Mutations in a minibinder against dihydroneopterin aldolase

The starting design is a 67-residue minibinder that lays its first strand along an exposed strand of dihydroneopterin aldolase from Gemmatimonadota. All structures and effects described here come from a structure prediction model, and real binding may differ.

Target sequence: MSSDGSPRRTDPARRGRAHPPAAQSTPVAGEREITLRGMRFHALVGILEHERTVPQPLEVDLTVRSAAEDGILDYRRLYEQVERVVSAGPIDYLENIAERITRAAMEDSRIRLARVAVRKPHVALPGPLAYAEVVVRREREEGSR

Starting binder: PAWARRYLIEERGIRIPESIRRDRDFDSEREFRLATDEGEYTLRIVNRRGRLTAAFISPDGREEPLR

A model of the two together, with the target as the first chain:
């Protein structure tokens, strides 16, 4: 199972979940990818009164990709960036959180792609819902070689 | 359900263009997903070089392009 190249999509399939060592480096330059998955927080997020004063559960995934030769990215620094955004005080919308995290990560010029997913289980909407999720992916425009 | 489609298109769709348009130097993609009892409903907005496209995606994978 290893090897394969299961049908790839632009995003999740490329994060190398069960992918592994097999298929090689392609003709494009090597890249390194780090995923912090399932980070859990309680944060003030939402526009309803109680959401602004009672921390709500959130779960965050962050994936970043850089060129392999640019050195090793520090996952602890990435975690700290996520924590800083979610702890900044009341935030109106999940998309604000996701956007702020991707922008913060991309301030490091070594990072060429950042993808954030933010899930919030307790959302007041008209029907049954396990969670709302916002996914933001941001990628530098660059020539390929 | 109909409420999920209405919420995604009418509540979230209106706001998205402003925030994404400021990313002219990056390609980006945003999805809002609601995990309902009837499956996952998604609003997807893609920005490629300043051109925005949007679609609503129902749990069976059917896509409906939006303006």
């Amino acid at each position: 199972m290893s090897s394969d190249g299961s049908p790839r999509r632009t995003d999740p399939a490329r994060r190398g979940r069960a992918h592994p060592p097999a298929a090689q480096s392609t003709p494009v330059a090597g890249e390194r990818e780090i995923t912090l998955r399932g980070m859990r927080f309680h944060a003030l997020v939402g526009i309803l009164e109680h959401e602004r004063t009672v921390p709500q559960p959130l779960e965050v995934d962050l994936t970043v990709r850089s060129a392999a030769e640019d050195g090793i990215l520090d996952y602890r620094r990435l975690y700290e960036q996520v924590e800083r955004v979610v702890s900044a005080g009341p935030i109106d919308y999940l998309e604000n959180i996701a956007e702020r995290i991707t922008r913060a990560a991309m301030e490091d010029s070594r990072i060429r792609l950042a993808r954030v997913a933010v899930r919030k289980p307790h959302v007041a909407l008209p029907g049954p819902l396990a969670y709302a999720e916002v996914v933001v992916r941001r990628e530098r425009e660059e020539g390929s070689r | 359900p109909a409420w999920a489609r209405r919420y995604l298109i009418e509540e979230r769709g209106i706001r998205i263009p402003e925030s994404i348009r400021r990313d002219r130097d990056f390609d980006s993609e945003r999805e809002f997903r609601l995990a309902t009892d009837e499956g996952e409903y998604t609003l997807r907005i893609v920005n490629r070089r300043g051109r925005l496209t949007a679609a609503f995606i129902s749990p069976d994978g059917r896509e409906e392009p939006l303006r």

Binder residues 27, 29, 31, 33 and 35 form backbone hydrogen bonds with the target between Ala130 and Glu139. At one end, the binder's first helix rests on the target's Leu125 loop; at the other, binder Phe26 lies against target Met106 and Arg138 to Arg140. Each step mutates the binder and is compared with the reference, the best design up to that point.

Step 1 makes p.Tyr7Phe in the first helix, and predicted affinity is essentially unchanged. Either ring packs against target Leu125, so the hydroxyl appears dispensable. The reference keeps tyrosine.

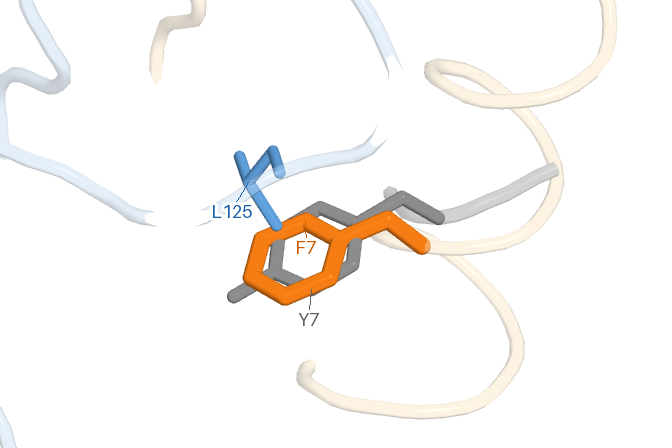
The p.Tyr7Phe mutation beside target Leu125, with the old side chain gray, the new one orange and the target blue. These views use one predicted model apiece and draw its polar contacts as dashes; the description keeps to bonds found in a majority of the models.

Step 2 combines p.Tyr7Gly, p.Arg12Ala and p.Arg33Lys, and ranks worse. In the first helix, Gly7 hardly reaches target Leu125, while Ala12 gives up packing on target Tyr93 and a salt bridge to Glu95. On the first strand, Lys33 loses the salt bridge to target Glu133 and contact with Val135. Any of these losses could contribute, and the set is dropped.

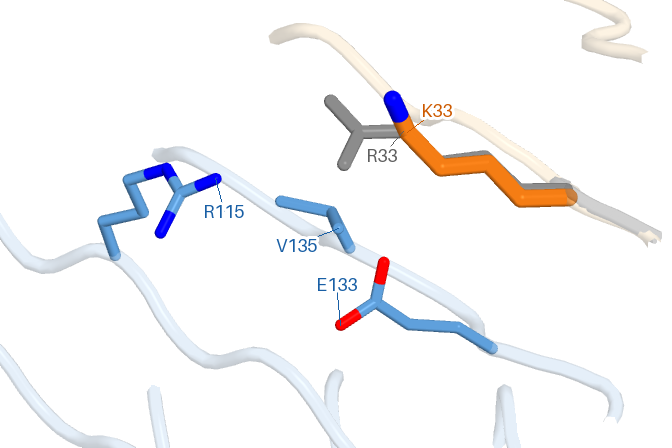
The p.Arg33Lys mutation with target Arg115, Glu133 and Val135.

In step 3, p.Asp27Ser, p.Arg33Val and p.Arg49Gln together leave the ranking about level. Ser27, on the first strand, replaces a like-charge approach to target Glu141 with a hydrogen bond. Val33 and the loop residue Gln49 lose salt bridges to target Glu133 and Glu141, respectively. Gains and losses may cancel, and none of the three is kept.

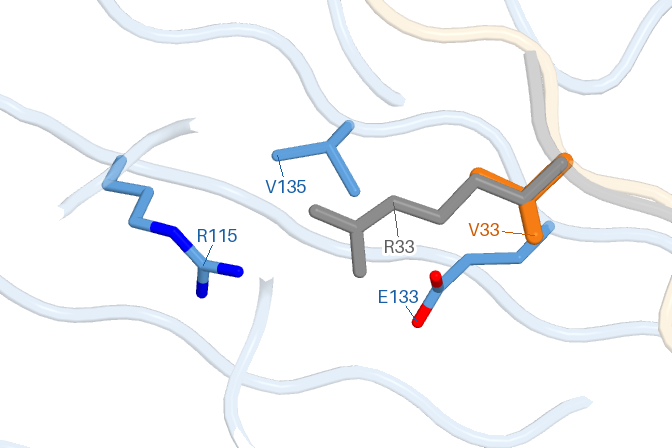
The p.Arg33Val mutation with target Arg115, Glu133 and Val135.

Step 4, p.Glu29Asp, is computed to be neutral. The shorter acid retains both the backbone hydrogen bond and the salt bridge to target Arg137, suggesting some latitude in length at this strand position. Glu29 stays.

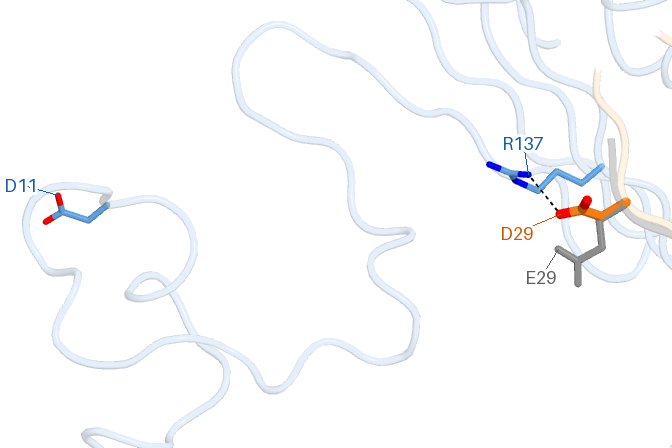
The p.Glu29Asp mutation with target Asp11 and Arg137.

Step 5 brings p.Tyr7Leu, p.Asp23Gln and p.Leu34Phe, and predicted affinity decreases. Leu7 has no stable target contact, and the uncharged Gln23 loses its loop's salt bridges to target Arg103 and Arg138. On the first strand, Phe34 still touches target Leu129 and Ala132 but leaves Leu125. Thinner cover on Leu125 and lost charge pairing are both plausible causes, and the variant is discarded.

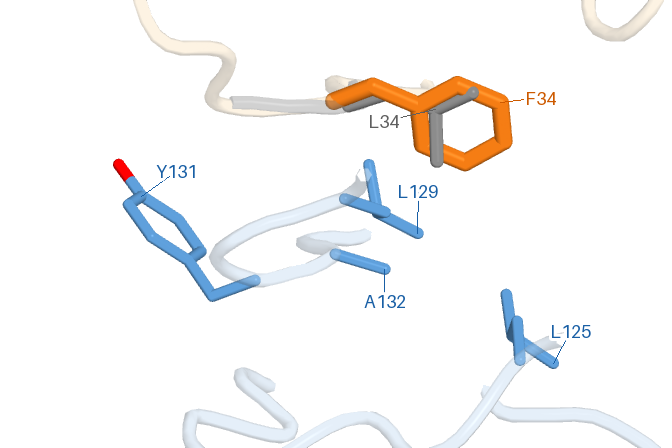
The p.Leu34Phe mutation with target Leu125, Leu129, Tyr131 and Ala132.

With p.Asp23Val, p.Glu31Arg and p.Leu34His, step 6 ranks far worse. The model cannot place this binder reliably, so its contacts cannot be read. The mutations remove an acid that paired with two target arginines, reverse a charge on the paired strand and put a polar ring into a hydrophobic patch. Which matters most is unknown, and the reference stands.

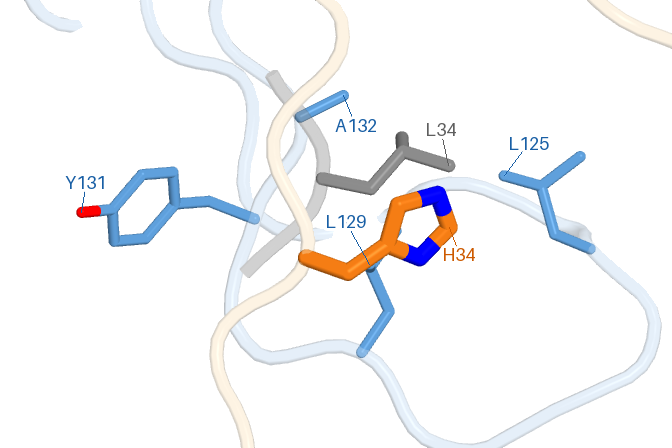
The p.Leu34His mutation, with the variant laid onto the reference pose, near target Leu125, Leu129, Tyr131 and Ala132.

Step 7 introduces p.Phe26Leu, p.Phe32Trp and p.Ser58Thr, with little change in predicted affinity. Leu26 keeps target Met106 and Arg140 but loses Arg138 and Glu139. On the first strand, Trp32 preserves packing on target Glu95 and Val134 and adds a hydrogen bond to Glu95. Position 58, in the third strand, makes no lasting contact either way. These mutations are not carried forward.

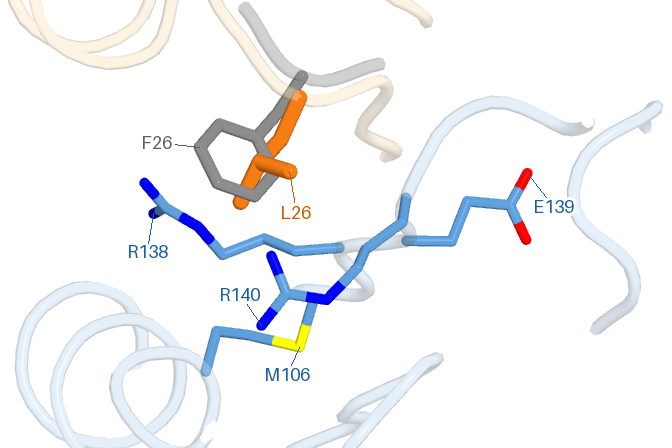
The p.Phe26Leu mutation with target Met106, Arg138, Glu139 and Arg140.

Step 8 makes p.Arg33Ile alone and ranks about the same. Isoleucine keeps the backbone bond and packing at target Glu133, but loses that salt bridge and the Val135 contact. It also removes a positive charge near target Arg115, which may compensate. Arg33 remains.

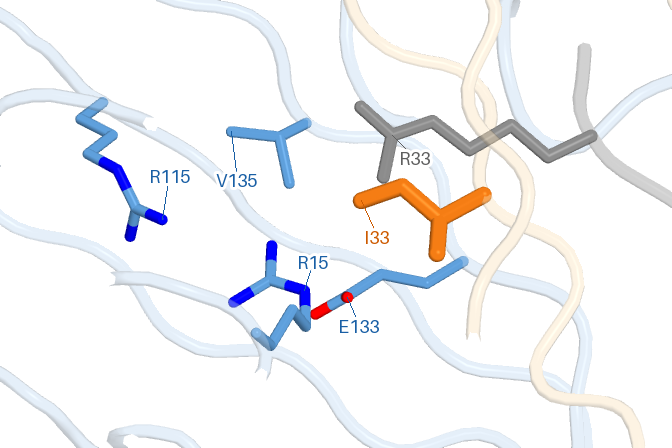
The p.Arg33Ile mutation with target Arg15, Arg115, Glu133 and Val135.

In step 9, p.Trp3Asn, p.Glu29Trp and p.Asp37Ile are strongly disfavored by the calculation. Binder Trp3, in the first helix, covered target Leu125, Pro126 and Gly127, whereas asparagine only grazes Pro126. Trp29 trades the salt bridge to target Arg137 for packing on that residue, Ala22 and Ala23, and the loop residue Ile37 largely leaves target Pro128. Losing grip on the Leu125 loop is a plausible but unisolated cause. All three are dropped.

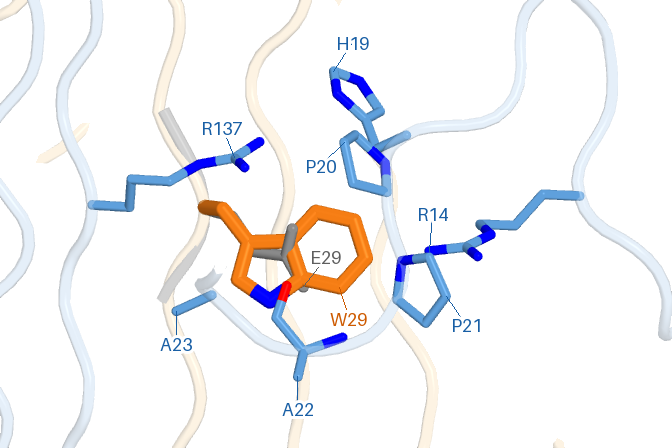
The p.Glu29Trp mutation, with the old binder laid onto the new pose, near target Ala22, Ala23 and Arg137.

Step 10, p.Ser19Asn in the second helix, has no clear effect on predicted affinity. Serine only brushes target Glu99 and Arg103, and asparagine brushes Glu99, so little is gained or lost. Serine is retained.

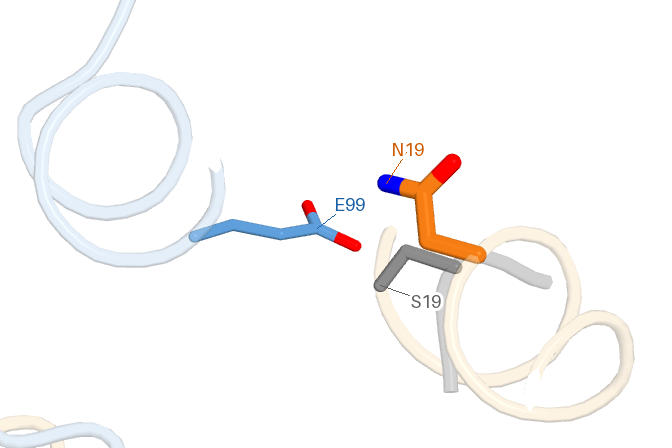
The p.Ser19Asn mutation beside target Glu99.

Step 11 makes p.Ser28Ile on the first strand, and predicted affinity increases. Serine scarcely reached target Arg137 and Arg138, while isoleucine packs on Arg138. A branched hydrophobic side chain suits a strand and can lie against the aliphatic part of an arginine, which may explain the gain. Nearby, binder Arg30 and Phe32 pick up target Val134 and Ala132, respectively, although Arg30 loses its packing on Glu99 and Leu34 on Leu125. This design becomes the reference.

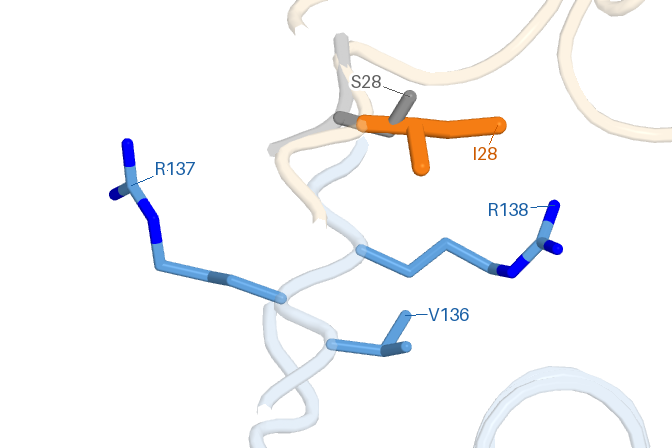
The p.Ser28Ile mutation with target Val136, Arg137 and Arg138.

For step 12, p.Arg62Glu is computed to be neutral. Neither side chain on this fourth-strand site makes steady contact with the target, consistent with the charge reversal mattering little. It is not kept.

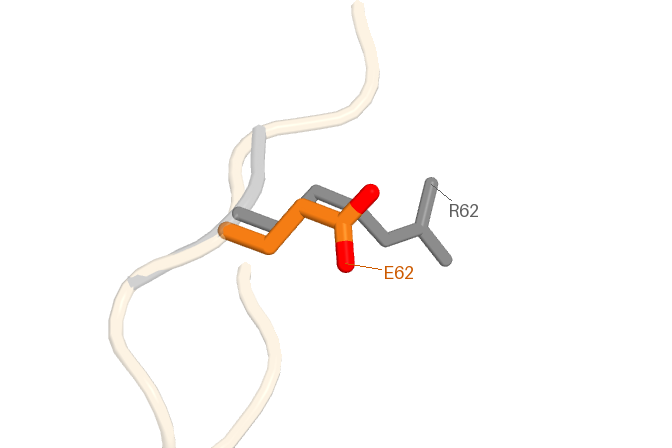
The p.Arg62Glu mutation, with no target residue close enough to be drawn.

Step 13 makes p.Tyr7Leu by itself, and it ranks worse. Leucine still packs on target Leu125, but a flat aromatic ring may fit there better. Farther away, binder Asp25 loses a backbone bond to target Glu141, and binder Arg48 approaches the like-charged target Arg137. Tyr7 stays.

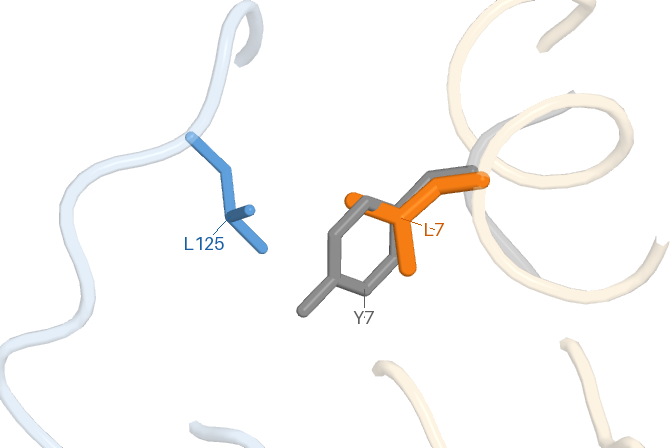
The p.Tyr7Leu mutation beside target Leu125.

Step 14 joins p.Phe26Gly, p.Arg30Met and p.Phe32Trp, and predicted affinity holds roughly steady. Gly26 gives up nearly all the ring's packing, and Met30 keeps target Val136 but loses Glu95 and Val134. Trp32 exchanges target Ala132 for Leu94 and hydrogen-bonds to Glu95. Either Phe26 matters less than its contacts suggest or the other mutations make up for it. The reference is unchanged.

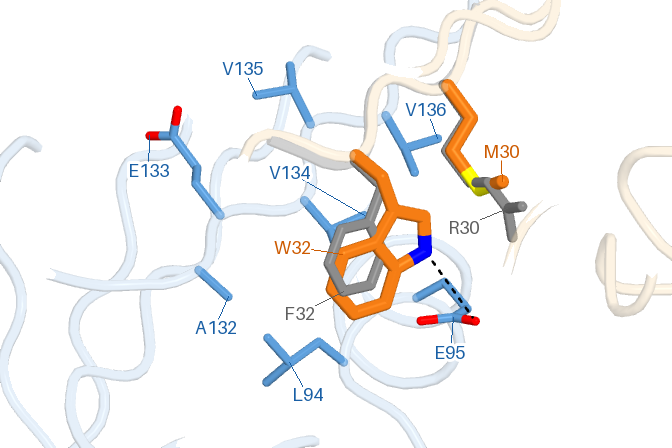
The p.Phe32Trp and p.Arg30Met mutations with target Leu94, Glu95, Ala132, Val134 and Val136.

Step 15, p.Tyr7Arg, is computed to be strongly unfavorable. Arginine still reaches target Leu125, but it puts a flexible, charged group against a hydrophobic side chain. Binder Arg12, Arg30 and Phe32 also lose packing on target Tyr93, Val134 and Ala132, respectively, suggesting that the ring helps seat the wider interface. The mutation is dropped.

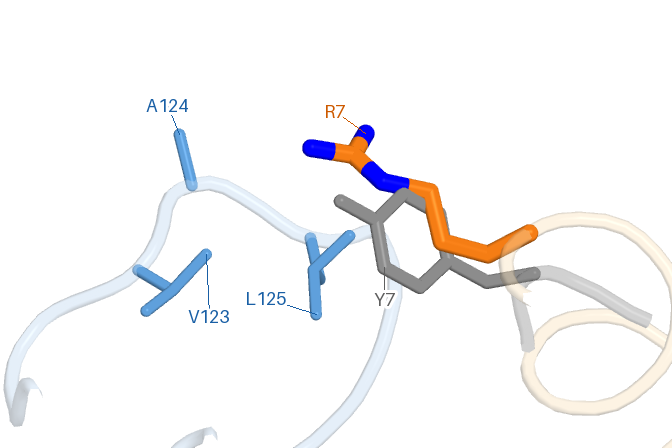
The p.Tyr7Arg mutation with target Val123, Ala124 and Leu125.

Step 16 makes p.Asp27Leu, which ranks level with the reference and is not adopted. The backbone bond to target Glu139 persists and the like-charge approach to Glu141 disappears. Removing that charge seems insufficient on its own.

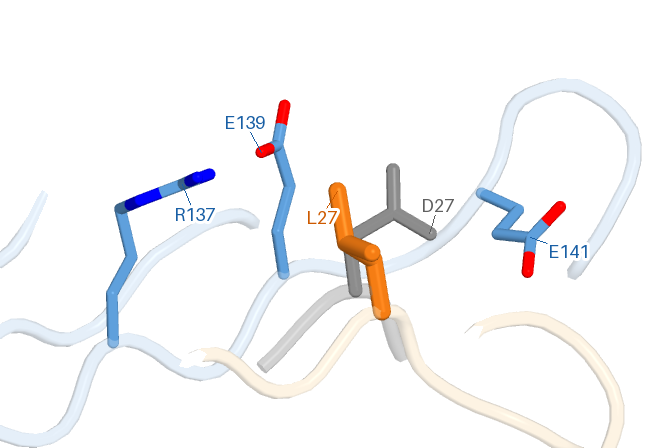
The p.Asp27Leu mutation with target Arg137, Glu139 and Glu141.

In step 17, p.Ile14Pro, p.Asp27Asn and p.Arg30Val are together favored by the calculation. Asn27 keeps the backbone bond to target Glu139 and replaces the like-charge approach to Glu141 with a hydrogen bond. Val30, a good strand former, keeps target Val136 while giving up Glu95 and Val134, and binder Pro17 now packs on Glu95. Position 14 has no steady contact before or after, though proline may stiffen its loop. No mutation can be credited separately, and all three enter the new reference.

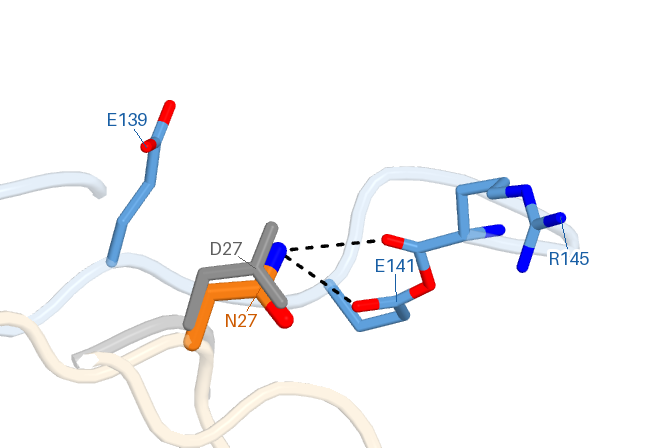
The p.Asp27Asn mutation with target Glu139, Glu141 and Arg145.

Step 18, p.Ala35Arg at the end of the paired strand, leaves predicted affinity about where it was. The backbone bonds to target Ala130 and Tyr131 and the packing on Tyr131 remain, and added packing on Ala130 brings no evident benefit. Alanine stays.

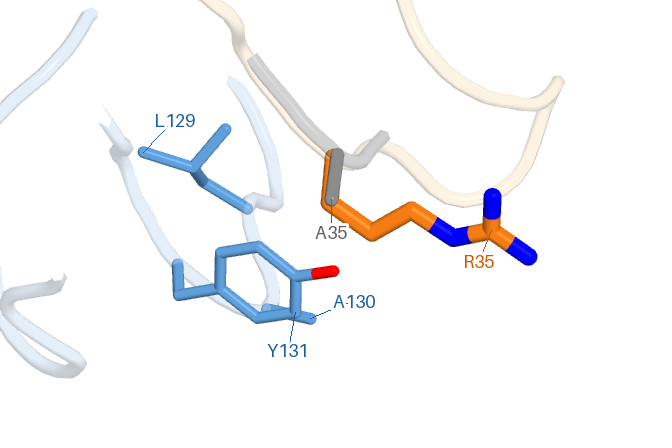
The p.Ala35Arg mutation with target Leu129, Ala130 and Tyr131.

Step 19 applies p.Arg15Pro, p.Glu29Trp and p.Glu31Asp, and predicted affinity decreases. The loop residue Pro15 packs on target Tyr93, which the arginine only skimmed in the reference, but binder Arg12 loses that contact. Trp29 forfeits the salt bridge to target Arg137, while Asp31 keeps its backbone bond to target Val135. The lost bridge and aspartate's poor strand propensity may both contribute, and the set is discarded.

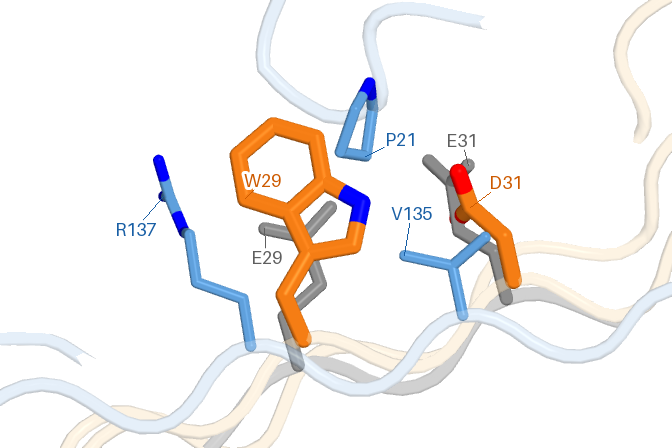
The p.Glu29Trp and p.Glu31Asp mutations with target Pro21, Val135 and Arg137.

The best design is the one from step 17, carrying p.Ile14Pro, p.Asp27Asn, p.Ser28Ile and p.Arg30Val. It ranks far better than the start, and its interface is predicted with confidence.

Final binder: PAWARRYLIEERGPRIPESIRRDRDFNIEVEFRLATDEGEYTLRIVNRRGRLTAAFISPDGREEPLR

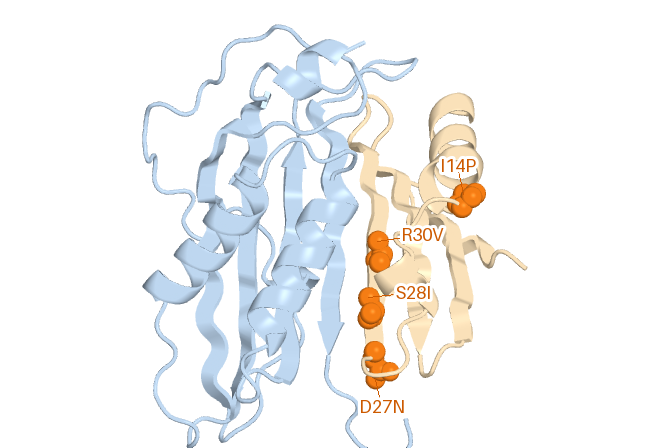
The final complex, with the target pale blue, the binder pale orange and side chains that differ from the start as orange spheres.

Against this target, the predictions favor a binder strand paired from Ala130 to Glu139, with hydrophobic side chains along one face: binder Ile28 on target Arg138, Val30 on Val136, Phe32 on Val134 and Leu34 on the Leu125 and Leu129 patch. Of these, only the gain from Ile28 is isolated. They also favor tyrosine or phenylalanine at binder position 7 against target Leu125, where leucine and especially arginine should be avoided.

Evidence from combined mutations supports keeping binder Trp3 on the Leu125 loop, Arg12 opposite target Glu95, Asp23 opposite Arg138 and an acid, rather than tryptophan, at position 29 opposite Arg137. It also supports a neutral hydrogen-bond donor at position 27 near target Glu141, and caution about replacing binder Glu31 or Leu34. Binder positions 33 and 35 appear more permissive, provided their backbone pairing survives.